# Reading a minibinder interface, side chain by side chain

The target is NADH-quinone oxidoreductase subunit C from *Bartonella henselae*.

Target sequence: MSESLEELAAYLKSKLGDKLEETVLAFGELTIVSRLDAITDVLIFVRDDSRCQFINITDISGVDYPCRDKRFDVSYQLLSPRHNLRLRVKVRTDENIPVASACSIYPGAEWYERETYDMYGILFSGHPDLRRILTDYGFEGHPLRKDFPVTGFVECRYDNEAKRVIYEPVVLRQEMRNFDFLSPWEGAQYILPCDEKTKDKR

Starting binder sequence: GEEFEQRFLNRGIIAVLIVVQRYVGDEAFNFFRRTIRPVFFGPPRSYEENVEILRQREEEARRLFANSPDSDRIIRQSFETLKELVRAKHQ

Structure prediction before any mutation:
């Protein structure tokens, strides 16, 4: 972790200006938070700029904050091989507000954006083929949302050795199972963490 | 058929991702996503290669994310599920 992350943070702030809502340097990782309407410009800049050259995308992931005004984070994990630097770019969005697809900037974004859509229901405008990738055709819901009912995916059992209730993935048998009639709308079995917190942005 | 087997594999993958994210954490969740993608959706590999990838990734995940007996158990059980899915994929 060289002085270069602090210098990069200052450089990005000076060059991107009000396109950034926030810049965070913590635990050896630089994160910039882009305005939603600026994400394309931000990604192109960090890819092409000679001091940046974040030419590799290694991941796009979502995070669900159910009580937040803009419910979802979308995070882009970027690598600059020439400068030996990592950068996280984030945007904040909601289920009804698409993020501009990064596919024209990073062709590798195609899979990650489909995965994020499938798991969270985050829309990516301009994606060439935005459809579910892990869930079945006709599946209702988005399994990684915090309010998704997990019945049929997670088992709750008492562990006699540990003397407490534990949670684990459903044990899959070798024999075929019929999953055609599994309903994700079983009702909430997971208490949302937001009921005790005031939203932090108004 | 193959469609049923793919749906079976995908269901197991989703279950692992839910459990890891909710009960271990987001960093572990993303580690599992980065493990699952090449094994199940990347260029084809032999059964032995995929099992070795899972063994190495399990060892690393336990070092990084097993902060309690519960998280360690969930990680181990999740990798056992992935190994079962690899076995099913190669049948």
């Amino acid at each position: 972790m060289s002085e270069s992350l602090e210098e990069l943070a200052a450089y990005l702030k000076s060059k991107l200006g009000d396109k950034l809502e926030e810049t965070v340097l913590a635990f050896g990782e630089l994160t910039i938070v882009s305005r939603l309407d600026a994400i394309t410009d931000v990604l192109i800049f960090v890819r092409d700029d000679s001091r940046c050259q974040f030419i590799n995308i290694t991941d796009i992931s979502g995070v669900d904050y159910p009580c937040r005004d803009k419910r979802f984070d979308v995070s882009y994990q970027l690598l600059s091989p020439r400068h030996n630097l990592r950068l996280r770019v984030k945007v904040r969005t909601d289920e009804n507000i698409p993020v501009a697809s990064a596919c024209s900037i990073y062709p590798g974004a195609e899979w990650y954006e489909r995965e994020t859509y499938d798991m969270y229901g985050i829309l990516f405008s301009g994606h060439p083929d935005l459809r579910r990738i892990l869930t079945d055709y006709g599946f209702e819901g988005h399994p990684l949302r915090k309010d998704f009912p997990v019945t049929g995916f997670v088992e709750c059992r008492y562990d006699n050795e540990a003397k407490r209730v534990i949670y684990e993935p459903v044990v899959l048998r070798q024999e075929m199972r019929n999953f055609d009639f599994l309903s994700p709308w079983e009702g909430a079995q997971y208490i949302l963490p937001c009921d005790e917190k005031t939203k932090d942005k108004r | 058929g193959e469609e049923f087997e793919q749906r079976f594999l995908n269901r197991g993958i989703i279950a692992v991702l839910i459990v890891v994210q909710r009960y271990v954490g987001d960093e572990a969740f993303n580690f599992f996503r980065r493990t699952i993608r090449p094994v199940f959706f990347g260029p084809p590999r032999s059964y032995e290669e995929n099992v070795e990838i899972l063994r190495q990734r399990e060892e690393e995940a336990r070092r990084l994310f097993a902060n309690s007996p519960d998280s360690d158990r969930i990680i181990r059980q999740s990798f056992e599920t992935l190994k079962e899915l690899v076995r099913a994929k190669h049948q």

Every structure and outcome here is a computed prediction, not a measurement.

## The fringes of binder helices 1 and 4

Step 1. Where E5K is made, the binder's predicted affinity is essentially preserved. Neither glutamate nor lysine at this helix 1 position keeps a contact with the target, which probably explains why reversing the charge matters so little, even though the binder settles differently. The starting design remains the current lead, the best design so far and the basis of the next step.

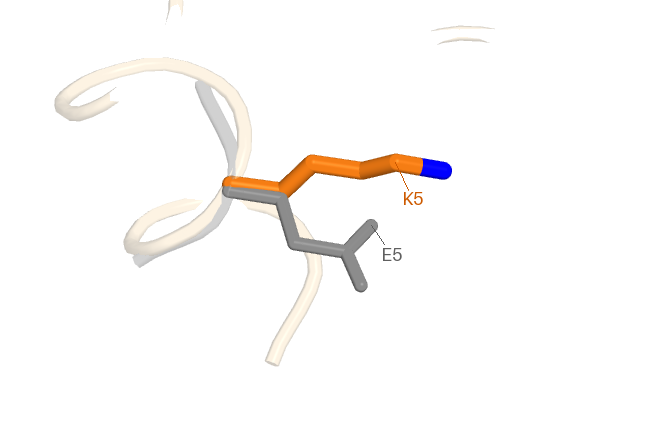
The E5K site, with the old side chain gray and the new one orange; target residues, blue in the close-ups, are too distant to appear. Each close-up shows one of several predicted models, with close polar atoms joined by dashes; some don't hold up in repeat predictions, and the text doesn't count them.

Step 2. Carrying R73E, the binder is slightly improved in predicted binding relative to the current lead. On helix 4, R73 forms a salt bridge with target D159 but also sits near the positive target R164. Glutamate gives up that bridge and keeps the packing against target I166. Relief of charge repulsion may account for the small gain in this setting. R73E is carried forward.

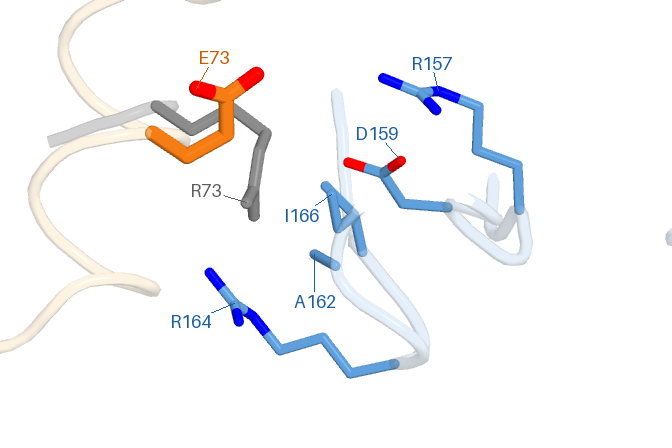
R73E beside target D159, R164 and I166.

Step 3. The A88V variant shows about the same predicted binding as the current lead. Neither alanine nor valine at this end of helix 4 holds a lasting target contact, so the added hydrophobic bulk apparently has nothing to work on. A88 stays.

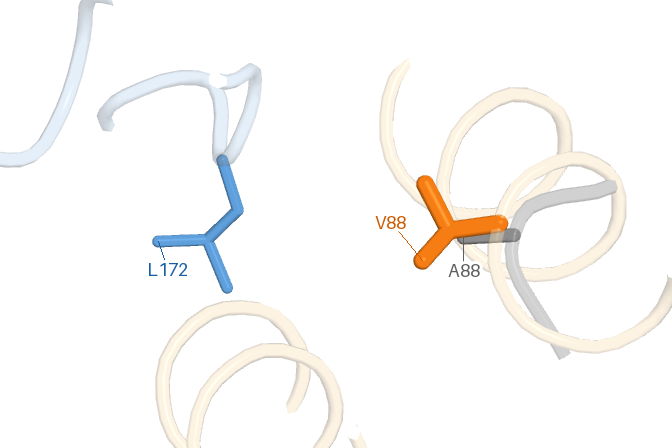
A88V with target L172.

Step 4. Judged against the current lead, F4A, E73R and Q77E together confer slightly diminished predicted binding. Binder position 4 has no stable contact before or after, and R73 recovers its bridge to target D159. Binder Q77 rests against target E168, whereas E77 pairs with target R157 but brings a negative charge close to E168. The new attractions may be offset by that repulsion, though no single substitution can be blamed. None is kept.

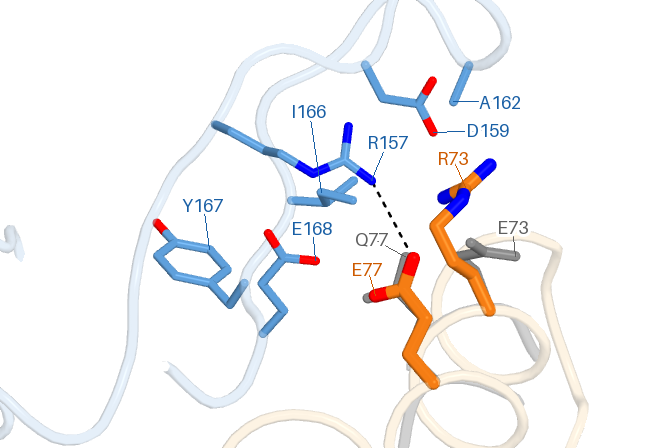
E73R and Q77E among target R157, D159, I166 and E168.

## The face of helix 1 and its flanks

Step 5. In the A15W variant, the predicted interaction is greatly weakened. Binder A15, midway along helix 1, tucks against target F153 and P169. With tryptophan, the binder cannot be placed reliably on the target, so there are no new contacts to read. A space suited to a methyl group probably cannot take an indole ring. A15 stays.

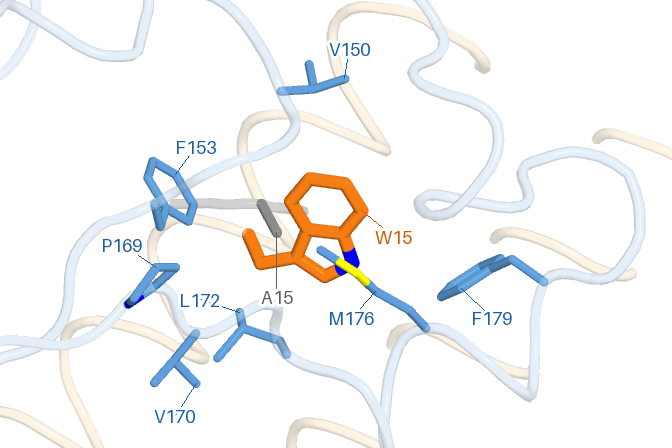
A15W with target V150, F153, P169 and L172.

Step 6. The variant with Q21W, D26W and N30H is predicted to be a far weaker binder than the current lead. Binder Q21 hydrogen-bonds to target Y120, while D26 and N30 on helix 2 only graze the target, at V63 and at D59 and S61 respectively. The variant yields no trustworthy bound arrangement. Crowding by the tryptophans or loss of the hydrogen bond could be responsible, and all three substitutions are dropped.

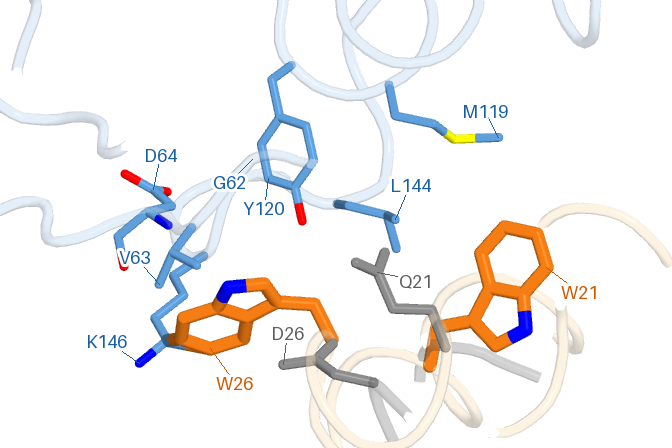
Q21W and D26W near target V63, Y120, L144 and K146.

Step 7. Where Y23E is made, predicted affinity falls. Binder Y23 lies against target Y167. Glutamate still touches that residue, hydrogen-bonds to its backbone, and reaches target I166 and R164, the latter through a salt bridge. Elsewhere, however, binder N10, V16 and I18 lose packing against target L134, P169 and P143 respectively. The polar gains may not repay these losses and the cost of stripping water from a carboxylate. Y23 stays.

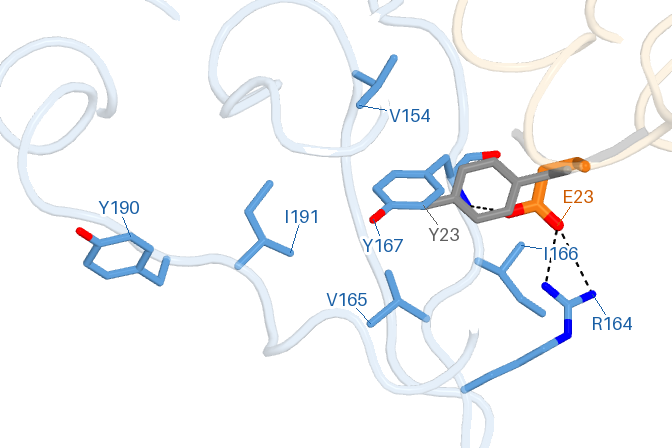
Y23E beside target R164, I166 and Y167.

Step 8. Carrying E84Y, the binder is impaired in predicted binding. On helix 4, E84 merely brushes target V171, whereas tyrosine engages target F181, S183, P184 and W185. The binder also moves, and its R11 and A15 come away from target F153. The new patch seems to be bought at the expense of helix 1's seating, so a side chain can gain partners while the design loses. E84 stays.

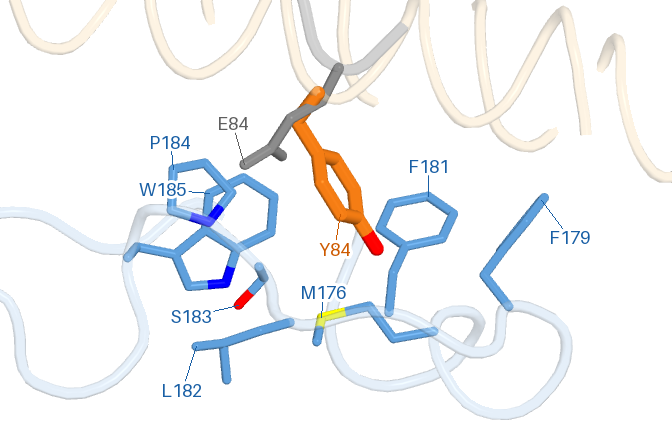
E84Y with target F181, S183, P184 and W185.

## Around the target's strands and adjoining loops

Step 9. The variant with R7Y, N30Y and Q77F shows greatly improved predicted binding. Binder Y7 still lies against target D136, without arginine's salt bridge, and binder position 77 exchanges target E168 for I166. The largest local change is on helix 2: where N30 hardly reaches the target, Y30 packs against its V63, S75 and R88 and hydrogen-bonds to S75. As the binder repositions, its I14 meets target M119 and its I18 meets target L144. Better anchoring of helix 2 is a plausible reason, but no substitution is isolated. All three enter the current lead.

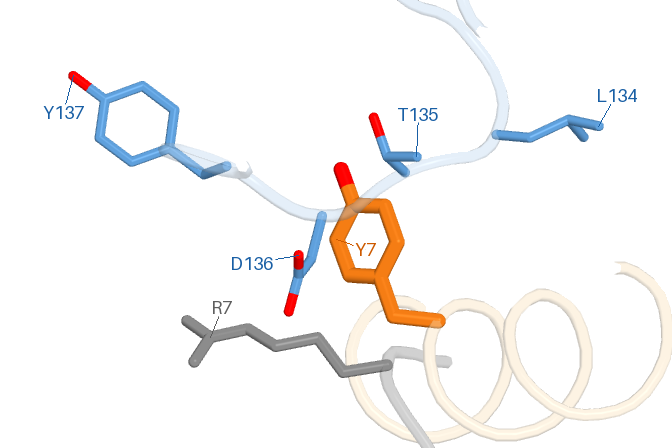
R7Y beside target L134, T135, D136 and Y137.

Step 10. Judged against the current lead, E73R, T81W and E84W confer diminished predicted binding. In the lead, binder E73 bridges to target R164 while lying near the like-charged D159; R73 instead meets target L182 and S183. W81 extends threonine's contact with target P169 across a patch including L172, F179 and W185, and W84 rests on target L172 and E175. Meanwhile binder A15 loses target F153, and I18 loses target P143 and V154. As in step 8, bulk on helix 4 appears to unseat helix 1. The set is dropped.

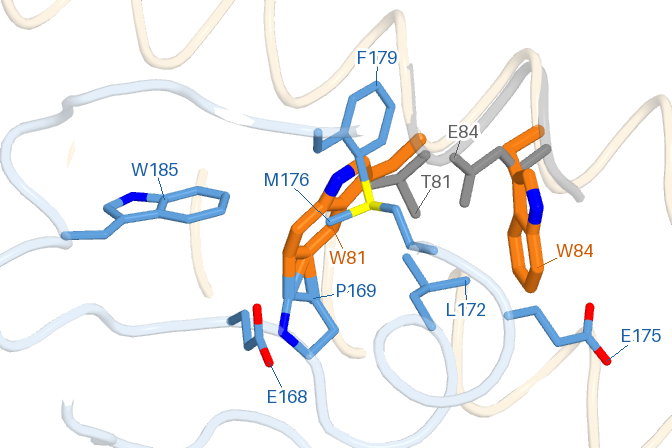
T81W and E84W among target P169, L172, E175, F179 and W185.

Step 11. In the variant with Y7I, R11H, G12I and Y30V, the modelled interaction is much weakened. Binder position 7 moves from target D136 to L172, H11 keeps hold of target F153 and bonds to its backbone, and I12 reaches target P169 where glycine only skims L172. Binder A15 loses both F153 and P169, and the short V30 retains none of tyrosine's contacts. Displacement of helix 1 and release of helix 2 may both contribute. The lead is unchanged.

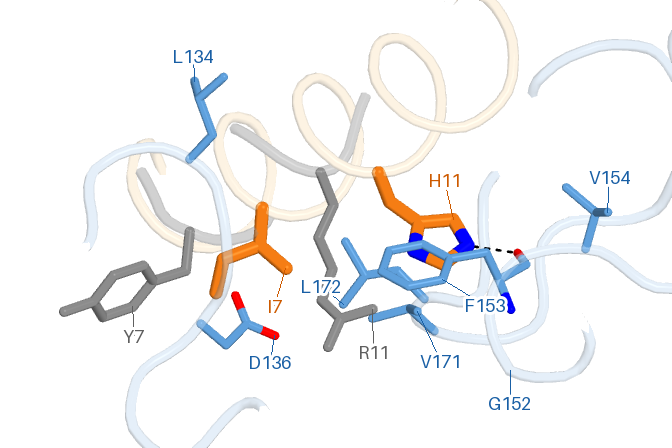
Y7I and R11H with target D136, F153, V171 and L172.

Step 12. The F4A variant is much the same as the current lead in predicted binding. Neither side chain has a steady partner on the target, so the ring looks dispensable here. This also hints that the small loss in step 4 comes from the charged substitutions. F4 is retained.

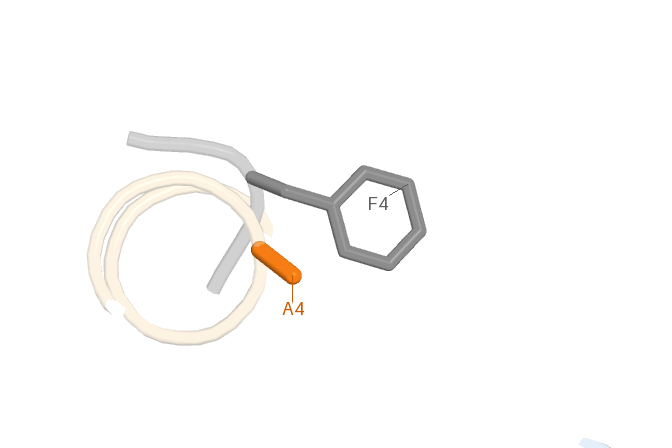
The F4A site, with no target residue near enough to draw.

Step 13. Where V16I, V19L and Y30N are made, predicted affinity drops steeply. Binder I16 keeps valine's contact with target P169, and L19 adds target Y167 and E168 to the existing V154 and P169. N30, however, replaces tyrosine's packing and hydrogen bond with a glancing touch on target S61. The binder shifts, and its R22 loses a bond to the backbone of target K146. A short residue at 30 is a feature shared with step 11, although extra bulk on helix 1 may also matter. None of these is kept.

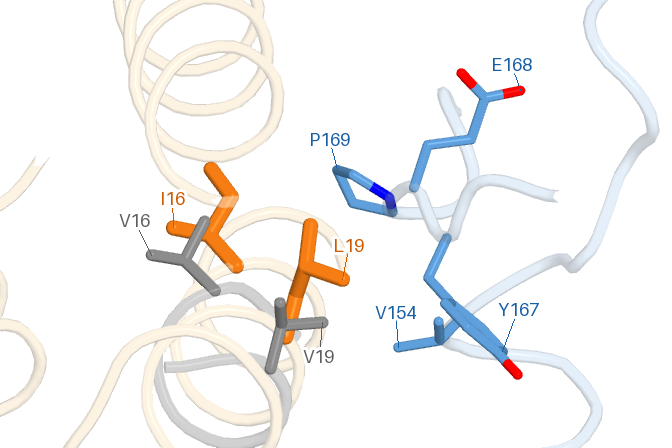
V16I and V19L against target V154, Y167, E168 and P169.

## The rim of the interface and the core it surrounds

Step 14. Carrying E5R, the binder is about unchanged in predicted binding. Arginine, like glutamate and lysine, finds no lasting partner here. Contacts elsewhere rearrange without a net effect, suggesting again that charge at binder position 5 matters little. E5R is not adopted.

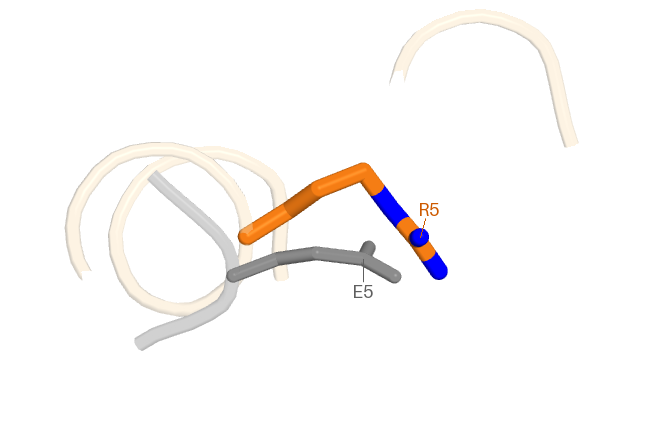
E5R, with the old binder laid onto the new pose and no target residue close enough to draw.

Step 15. The variant with E5K, Y23L, F29V and E73R shows slightly improved predicted binding. Binder K5 stays free of the target, L23 preserves the contact with target Y167, and V29 only skims target L144, on which phenylalanine rests. R73 gives up both glutamate's bridge to target R164 and its repulsion from D159. In the adjusted pose, binder I14 gains target L134, I18 gains F148 and Q21 gains L144, but each also loses a partner. The contacts do not clearly explain the gain. All four substitutions are carried forward.

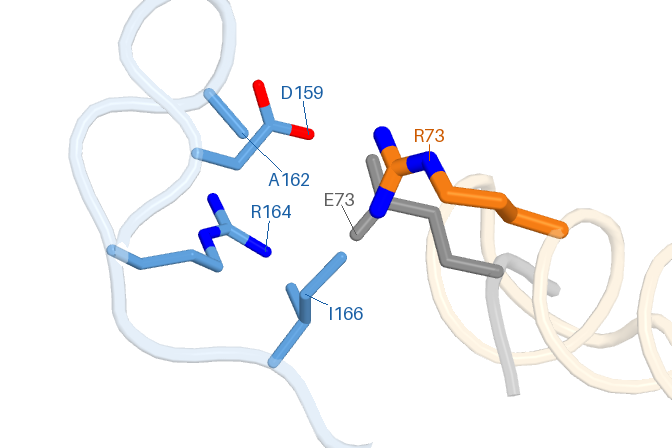
E73R near target D159, A162, R164 and I166.

Step 16. Judged against the current lead, N10W, A15F, R33L and F77L confer diminished predicted binding. Binder W10 trades a hydrogen bond to the backbone of target L134 for one to Y137. F15 leaves target F153 for a patch including F179 and W185, and L77 reaches target P169 and W185 where phenylalanine is scarcely engaged. L33 forfeits arginine's salt bridges to target D59 and E115 and its bond to the I60 backbone. Added hydrophobic contact apparently cannot replace this polar network and the close fit of A15, though their shares cannot be separated. The set is dropped.

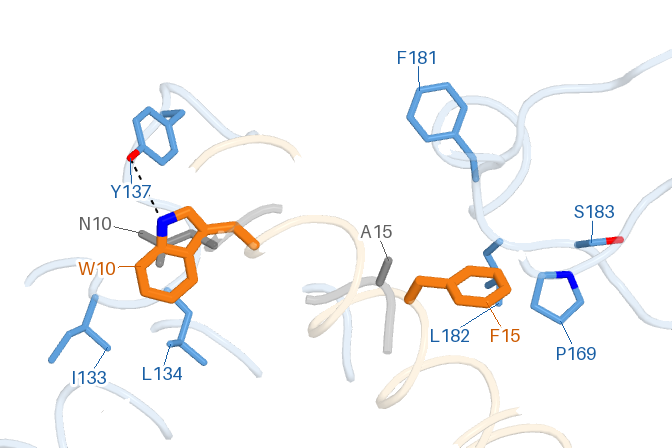
N10W and A15F with target L134, Y137, P169 and F181.

Step 17. In the L23F variant, the predicted interaction is essentially preserved. Phenylalanine lies against target Y167 just as leucine and tyrosine do. Taken with the loss for glutamate, this suggests that binder position 23 needs hydrophobic surface more than a particular shape. L23 stays.

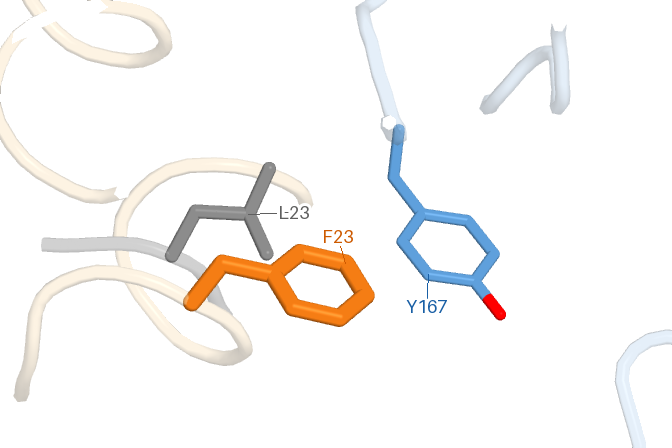
L23F against target Y167.

Step 18. The F77E variant is predicted to be a slightly stronger binder than the current lead. Binder F77 only grazes target I166 and E168, and glutamate makes no persistent contact, showing none of the repulsion seen in step 4. The binder shifts and its I14 regains target M119, so the benefit may be indirect. The ring at 77 is evidently unnecessary in this background. F77E is carried forward.

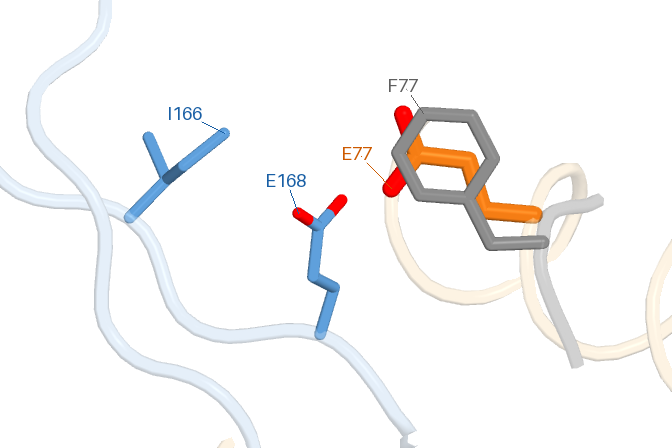
F77E near target I166 and E168.

Step 19. Where Y7R, V24I and Y30Q are made, predicted affinity climbs. Binder R7 packs against target D136, which tyrosine by now hardly touches, and position 24 stays out of contact. In the lead, binder Y30 leans on target Q77; glutamine instead hydrogen-bonds to the backbone of target G62. Nearby, binder R33 gains packing on target S61 and R34 gains a salt bridge to target D59. A better seated helix 2 is a reasonable inference, although the credit belongs to the group. All three are kept.

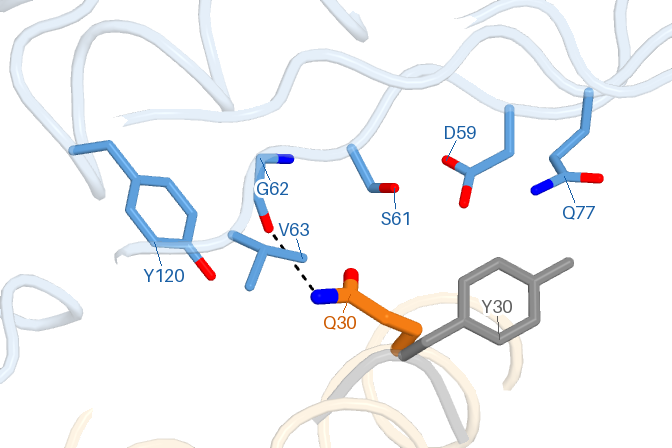
Y30Q among target D59, S61, G62, V63 and Q77.

## The interface as a whole

The design from step 19 is the best overall, with a confidently modelled interface and far better predicted binding than the start. Its net substitutions are E5K, Y23L, V24I, F29V, N30Q and Q77E.

Final binder sequence: GEEFKQRFLNRGIIAVLIVVQRLIGDEAVQFFRRTIRPVFFGPPRSYEENVEILRQREEEARRLFANSPDSDRIIRESFETLKELVRAKHQ

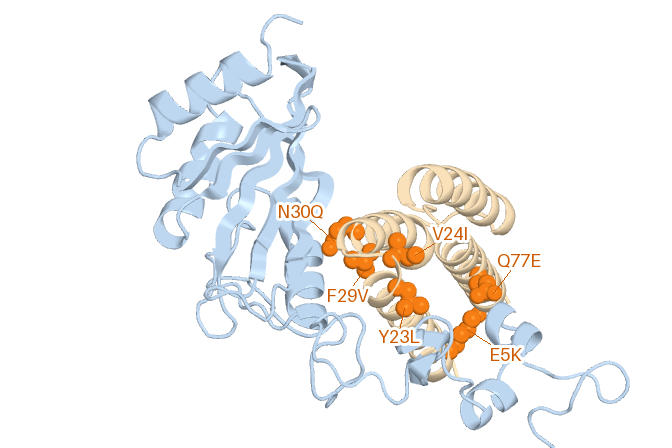
The whole final complex, with the target pale blue, the binder pale orange and side chains that differ from the start as orange spheres.

The predictions favor a snug hydrophobic face on binder helix 1. I14 and I18 cover a target surface that includes M119, L134, P143, F148 and F153, while a small A15 fits against target F153, V19 meets V154, and a leucine or aromatic residue at 23 meets Y167. Around this face, binder N10, R11, Q21 and R22 hydrogen-bond to the backbone of target loops. Several of these roles, including those of I14, I18 and R22, rest on modelled contacts alone.

On helix 2, the favored design sets R33, R34 and R37 against the acidic patch of target D59 and E115, and F41 against target W111 and L134. Binder position 30 appears to need both reach and hydrogen bonding: glutamine and tyrosine accompany gains, while valine, asparagine and histidine accompany losses, always alongside other substitutions.

The predictions are tolerant at binder positions 4, 5 and 88, and charge preferences at 73 and 77 look modest and dependent on context. They argue against a large residue at 15, glutamate at 23 and bulky aromatics at 84, and less directly against tryptophans at 21, 26 and 81 or removal of R33. Above all, they favor keeping helix 1 seated on the target's F153 surface over collecting new contacts at the rim.